# Designing a nanobody against an Erysipelotrichaceae phosphoesterase

A serine on a surface loop marked this site on a phosphoesterase from Erysipelotrichaceae. Around it lay a helix bearing glutamines and a leucine, and strands with hydrophobic side chains and an arginine.

Target sequence: MKIVVISDNHGRVEPLQEILQYHQDADVFIHCGDSELPVEYLSGYVAVRGNNDFYAELPDYRVLDLGEHRILVAHGHRLMFLDNRELLVNKAKSLDCDIVCFGHTHVFESRCIDNIYLVNPGSISRNRDGSAPCYAIITIEGDSIDIERKEYVLGCKF

Starting nanobody: QVQLVETGGGLVQPGGSLRLSCTASGFTFEFAVMNWVRQAPGKGLEWLSLIDVIEDTTSYADSVKGRFTISRDNAKNTLYLQMNSLQPDDTAVYFCARGNNLGGDPQGQYFFHWGQGTQVTVSS

Co-folded model of the target and the binder:
Amino acid sequence: MKIVVISDNHGRVEPLQEILQYHQDADVFIHCGDSELPVEYLSGYVAVRGNNDFYAELPDYRVLDLGEHRILVAHGHRLMFLDNRELLVNKAKSLDCDIVCFGHTHVFESRCIDNIYLVNPGSISRNRDGSAPCYAIITIEGDSIDIERKEYVLGCKF
Amino acid sequence: QVQLVETGGGLVQPGGSLRLSCTASGFTFEFAVMNWVRQAPGKGLEWLSLIDVIEDTTSYADSVKGRFTISRDNAKNTLYLQMNSLQPDDTAVYFCARGNNLGGDPQGQYFFHWGQGTQVTVSS
């Protein structure tokens, strides 16, 4: 199973369309919030509301049931303080999720806390740590979970 | 192994109604954009409708808007097309397809899984 995770495009449409076109073999496309776009531009994405999204029809979080794994998708802006992830982890536990996809910080993050994989794809537009724009690929094969950072090449065909 | 199997085609009189079904397997159905596409005799592919992952939002081609309704049952991995007010010009093979239809492209640039199709014939 291949899952593509993007976040924080902040009004740029092209990355959303290009990711769908390039990763046509993916099973799930996740957007962790701050699209700043009307909902029709999020077609094909499992999307949530970020702190800069004013379209009220996006939920604050979603839970994806993949059978052996459950994914919490949330922007995370109300579930984090600095480097503390306890609120994210506790929300995931309360929902029986073993993977969390989140955004907000514009910094790629992949780590495991209390057997919960925390995945922040960074920003597909601009990262705050000076790294190139990026996204994540989660590959699930049986009990194996692999999380890869991918660089996004602006305005170019993949 | 992805499978898409259409059923519910047949012969119907003008003005009649028909409901098509598409049973899906081998992928996460509820997180896929699903489409209906048709091919009339001697013609190219025509995109008809999609149902999106986000709140099951629907979109329709102008040729079928108001007459056709796309829906799905994620618990049954089944896509539906309710077709009302059928006319002879609706005679075609009807396919379900997985993929995003950016800009209503019926040529399958974004469709990577297809069913075998079901025949719909509208005739007196």

That serine, target S43, began in a hydrogen bond with D52 in the binder's CDR2, one of three binding loops. Each trial mutated the parent sequence, meaning the best design so far, and was compared with it. All structures and binding changes came from computational prediction, and none was measured.

Trial 1. V33->T with E55->D was predicted to bind about as well as the parent sequence, which was retained. The shorter acid preserved the salt bridge to target R62, while threonine, like valine, only grazed the serine's loop. Binder V53 lost its contact with target Y45 at no evident net cost.

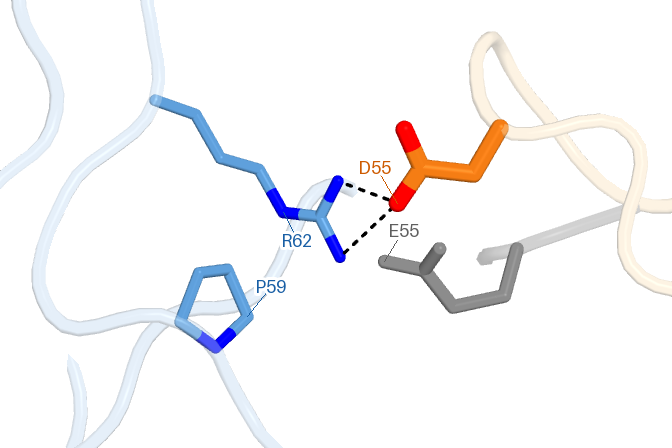
E55->D near target P59 and R62, with the old side chain gray, the new one orange and target residues blue. Each close-up shows one of several predicted models, with close polar atoms joined by dashes; the text goes by what most predictions agree on, which may be fewer bonds.

Trial 2. When D52->Y was introduced, predicted binding weakened sharply, and the mutation was dropped. Aspartate had hydrogen-bonded to target S43 and the backbone of G44. With tyrosine, the binder could not be placed reliably, suggesting that a bulky ring did not fit against this loop.

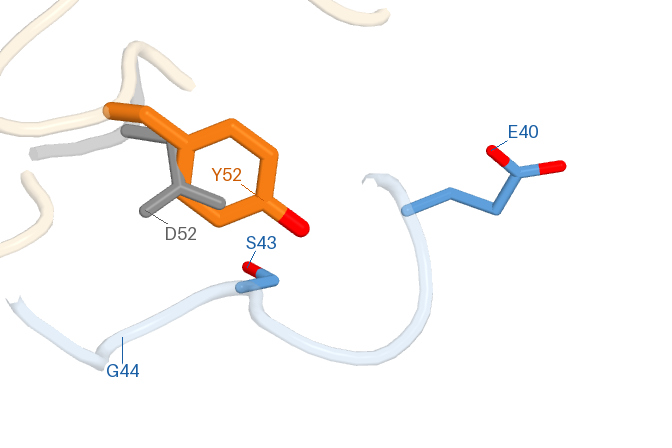
D52->Y overlaid on the earlier pose, beside target E40, S43 and G44.

Trial 3. The Q109->L mutation boosted predicted affinity and was carried forward. Neither residue at this CDR3 position touched the target consistently, so the contacts did not explain the gain.

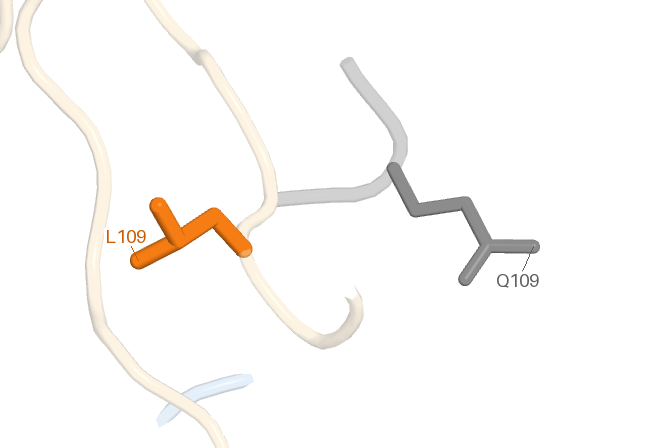
Q109->L, with no target residue close enough to draw.

Trial 4. Against the parent sequence, D52->N, V53->Q and N101->W together were predicted to be far worse and were discarded. The original residues had all engaged the target loop from S43 to Y45, and the variant had no dependable binding pose. Lost charge, lost hydrophobic contact or added bulk could each have contributed.

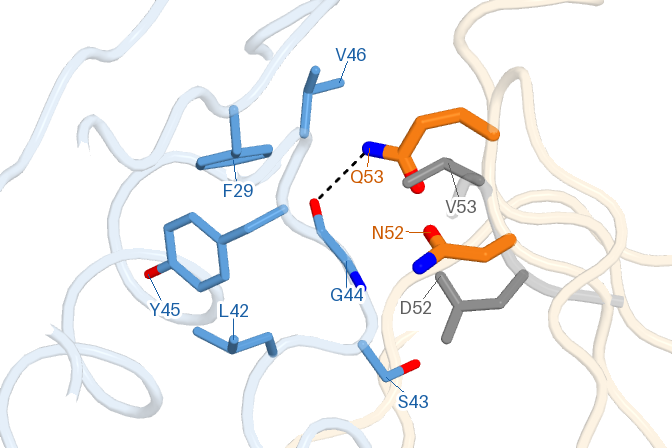
V53->Q and D52->N beside target F29 and the stretch from L42 to V46.

Trial 5. With T28->L and D52->E introduced, modelled binding improved, and both were kept. In CDR1, leucine rested against target M1 and D27, which threonine had only brushed. Glutamate preserved the hydrogen bonds to target S43 and G44, while binder Y110 gained packing and a hydrogen bond with target Q24. Leucine's longer reach plausibly helped, although neither mutation was tested alone.

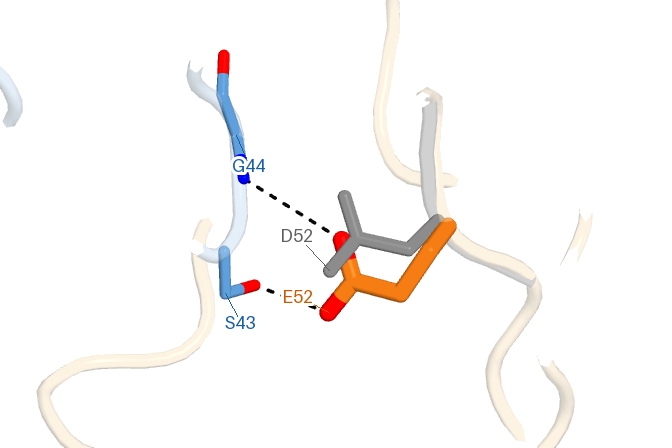
D52->E beside target S43 and G44.

Trial 6. The N100->V mutation raised predicted affinity and joined the parent sequence. Both side chains lay against target L20, but nonpolar valine was probably a better partner for leucine than an amide was. Binder F112 also reached that leucine, and binder N101 gained a backbone hydrogen bond to target S43.

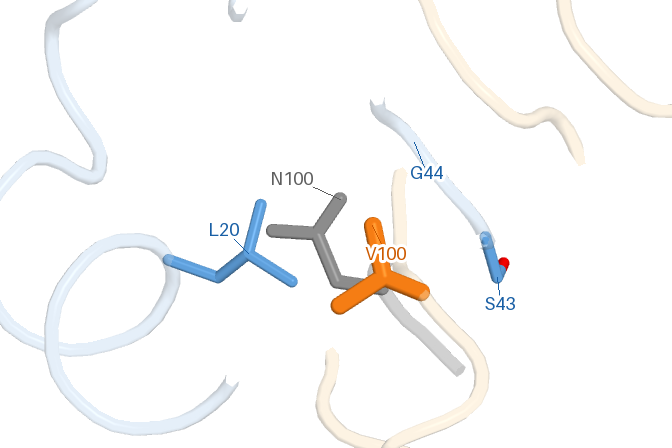
N100->V beside target L20, S43 and G44.

Trial 7. F111->Y came out about equivalent to the parent sequence in predicted binding and was not adopted. Neither ring made lasting contact with the target, leaving the added hydroxyl no obvious partner there.

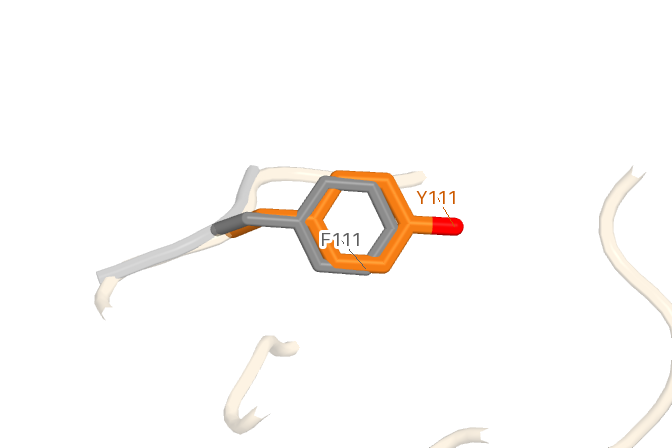
F111->Y, with no target residue within drawing range.

Trial 8. Once E52->Y and N101->Y were introduced, computed binding fell steeply, and both were rejected. Two residues that had hydrogen-bonded to target S43 became large aromatics, and no convincing complex emerged. This echoed trial 2, so tyrosine at binder position 52 may have been enough to cause the loss.

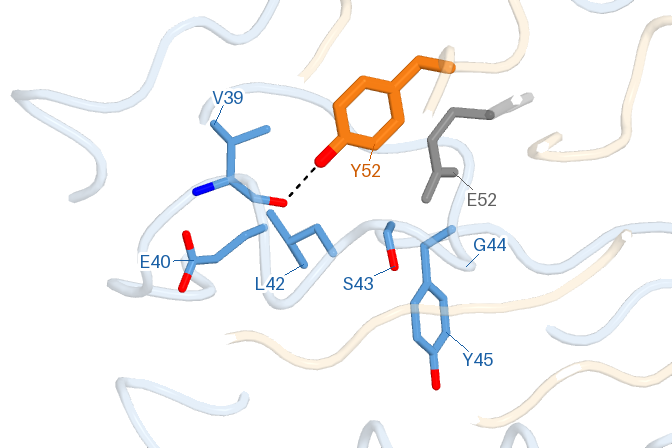
E52->Y among target residues including E40, S43, G44 and Y45.

Trial 9. The V53->P and Y110->F mutations compromised predicted affinity, leaving the parent sequence unchanged. Proline gave up valine's contact with target G44, and neighbouring binder E52 lost its hydrogen bond to that glycine, perhaps because proline constrained the CDR2 backbone. Phenylalanine still leaned on target Q21 and Q24 but lacked tyrosine's hydrogen bond to Q24. Binder F112 gained contact with target F29.

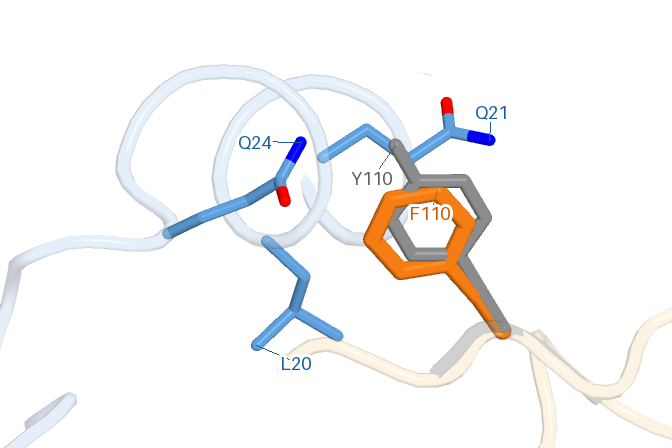
Y110->F beside target L20, Q21 and Q24.

Trial 10. Compared with the parent sequence, V53->I with Y110->F was predicted to bind better, and both were carried forward. Isoleucine held on to target G44 and extended to V46, while binder I54 reached target R62. Binder F110 and F112 made the same contacts as in trial 9. Only position 53 separated these two variants, so isoleucine was clearly preferred to proline, probably because it filled space beside the target's valine.

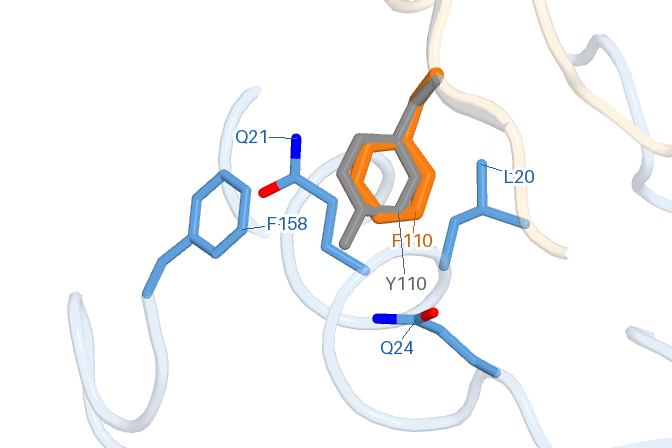
Y110->F with target L20, Q21, Q24 and F158.

Trial 11. When L102->E and F112->Y were introduced, predicted binding became much weaker, and neither was kept. Leucine had lain across target Q17 and Q21, whereas glutamate scarcely reached Q17. Tyrosine retained contact with target Q24 but lost L20 and F29. Both mutations added polarity where nonpolar packing seemed useful, though their effects could not be separated. Binder L28 also lost its backbone hydrogen bond to target D27.

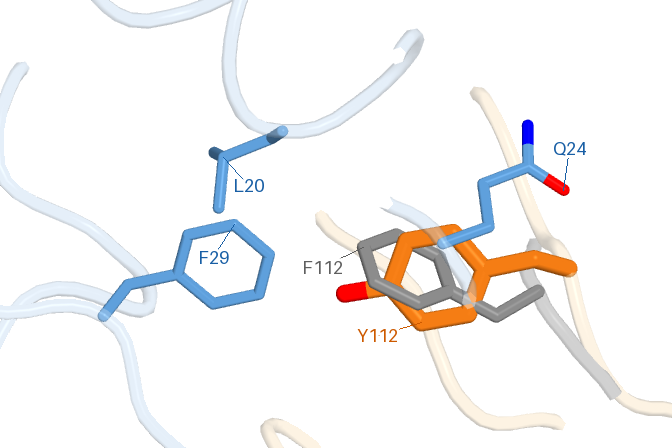
F112->Y beside target L20, Q24 and F29.

Trial 12. The G108->S, F111->Y and H113->Y mutations boosted modelled affinity, and all entered the parent sequence. Binder Y113 hydrogen-bonded to the backbone of target Q24, a residue histidine had only skimmed. Binder Y111 brushed the same glutamine, S108 found no consistent partner, and L102 gained contact with target L20. The new hydrogen bond was a plausible contributor, especially as F111->Y alone had changed little, but it was not isolated.

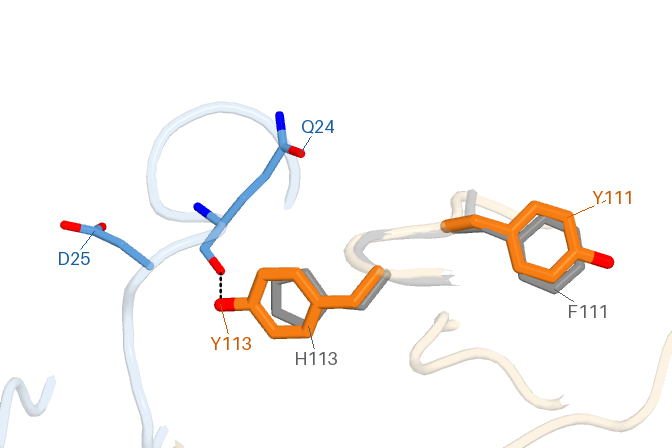
H113->Y and F111->Y near target Q24 and D25.

Trial 13. V33->Y, V100->Y and G104->M together fared far worse than the parent sequence in predicted binding and were dropped. Binder V100 had sat against target L20, while V33 lightly touched target S43 and G44, and G104 grazed target E40. With all three enlarged, no reliable pose was found, possibly because of crowding.

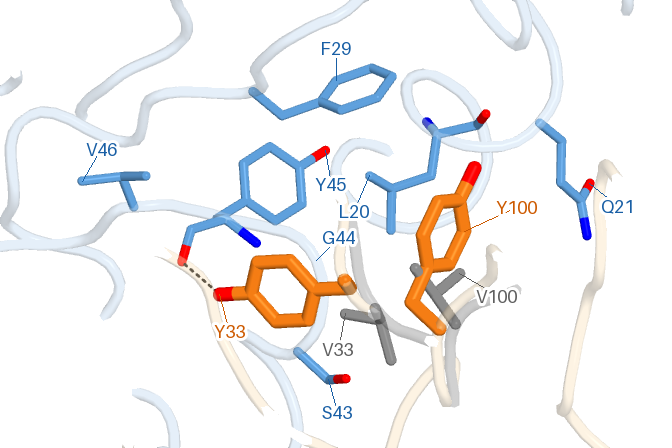
V100->Y and V33->Y near target residues including L20, F29, S43 and G44.

Trial 14. With L28->S and N101->W in place, binding was expected to weaken, so the parent sequence stayed. Serine added a hydrogen bond to target D27 but gave up leucine's packing against target M1, possibly a poor trade. Tryptophan preserved the backbone hydrogen bond to target S43, which needs no particular side chain, although a cost from its bulk could not be excluded.

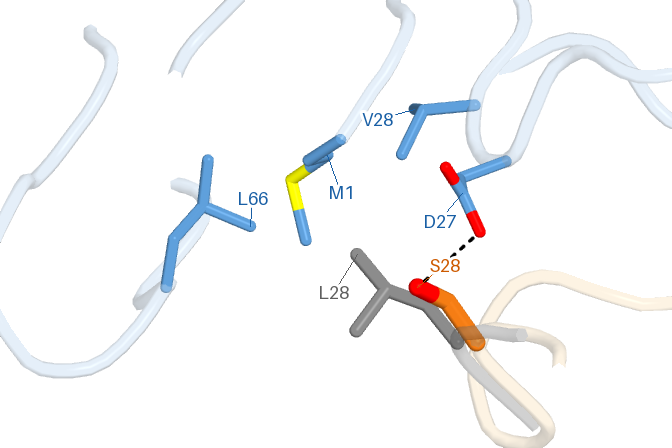
L28->S beside target M1, D27, V28 and L66.

Trial 15. The F31->L and R98->Q mutations severely compromised predicted affinity and were rejected. Phenylalanine had covered a hydrophobic patch of target V28, V46, L64 and L66, of which leucine reached only V28. Glutamine lost arginine's hydrogen bond to the backbone of target A26. Contacts with target M1, D27 and F29 also suffered, suggesting wider loosening from either mutation or both.

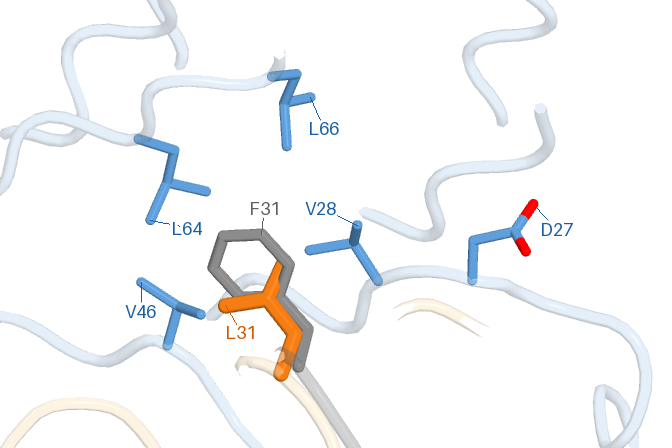
F31->L among target D27, V28, V46, L64 and L66.

Trial 16. Relative to the parent sequence, L28->D was predicted to be far worse and was discarded. Leucine had nestled against target M1 and D27, whereas the variant could not be positioned with confidence. The new acid probably both repelled target D27 and sacrificed hydrophobic contact with the methionine.

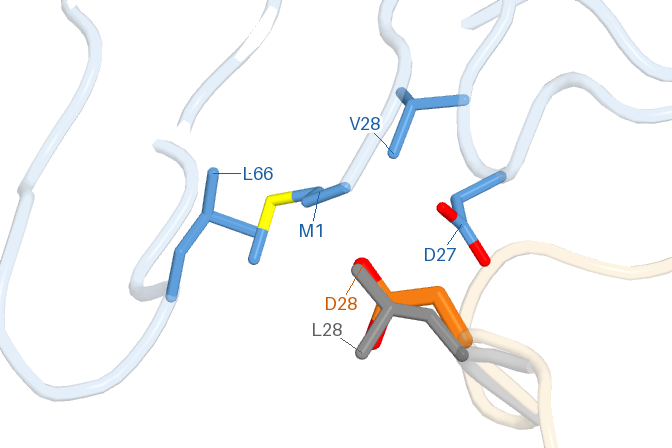
L28->D overlaid on the earlier pose, beside target M1, D27, V28 and L66.

Trial 17. When L102->Y was introduced, modelled binding weakened, and leucine stayed. Tyrosine still touched target Q17 but lost the backbone hydrogen bond to it, along with packing against target L20 and Q21. Binder E52 also lost its bond to target G44. The rigid ring apparently fitted the helix less well.

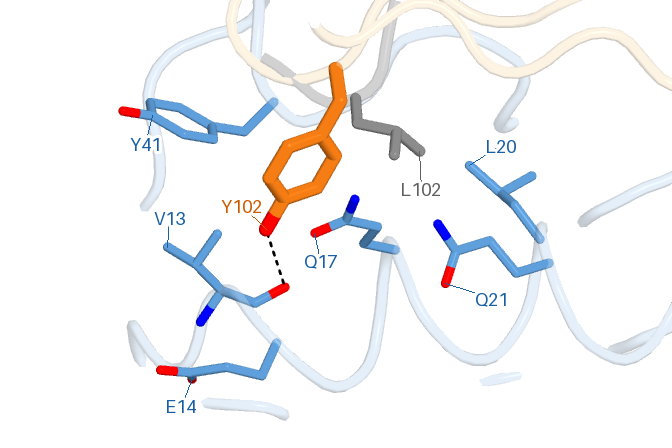
L102->Y near target residues including Q17, L20, Q21 and Y41.

Trial 18. The F31->Y and I53->T mutations lowered predicted affinity and were not kept. Tyrosine gained a hydrogen bond to the backbone of target D65 but lost contact with V46. Threonine let go of target G44 and V46, and binder E52 again lost its bond to the glycine. The new polar contact seemingly could not repay the lost packing.

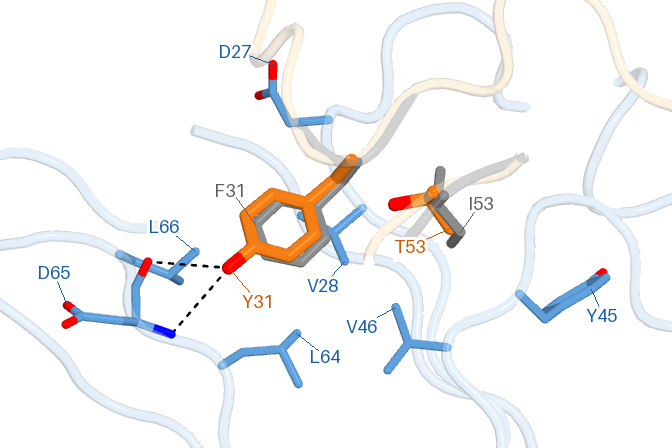
F31->Y and I53->T near target residues including V28, V46, L64, D65 and L66.

The best design came from trial 12 and was predicted to bind far better than the starting nanobody. It carried T28->L, D52->E, V53->I, N100->V, G108->S, Q109->L, Y110->F, F111->Y and H113->Y.

Final sequence: QVQLVETGGGLVQPGGSLRLSCTASGFLFEFAVMNWVRQAPGKGLEWLSLIEIIEDTTSYADSVKGRFTISRDNAKNTLYLQMNSLQPDDTAVYFCARGVNLGGDPQSLFYFYWGQGTQVTVSS

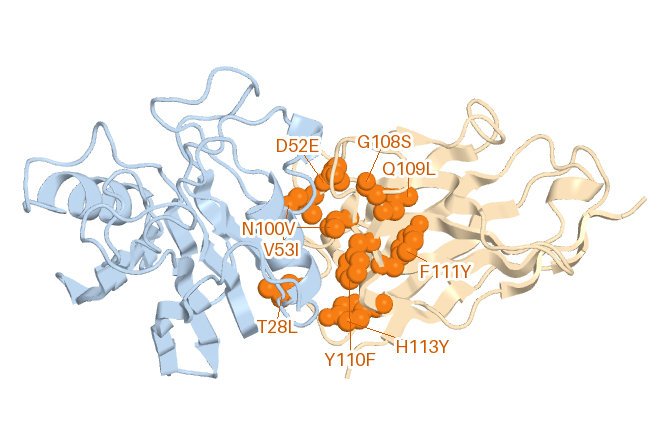
The final complex, with the target pale blue, the binder pale orange and side chains that differ from the start as orange spheres.

Against this target, the predictions favored polar contacts at the serine's loop, flanked by nonpolar packing. An acid at binder position 52 hydrogen-bonded to target S43 and G44, and another at 55 paired with target R62. Toward the strands, binder F31 covered target V28, V46, L64 and L66, binder I53 and I54 met target V46, and binder L28 rested on target M1. Along the helix, binder V100, L102, F110 and F112 covered the surface around target L20 and Q21. Binder R98 and Y113 added hydrogen bonds to the target's backbone.

The predictions most directly disfavored tyrosine at binder positions 52 and 102 and aspartate at 28. Combined mutations also argued, less certainly, against proline or polar residues at 53, added polarity at 31, 102 or 112, shorter side chains at 31 and 98, and extra bulk at 33, 100 and 104.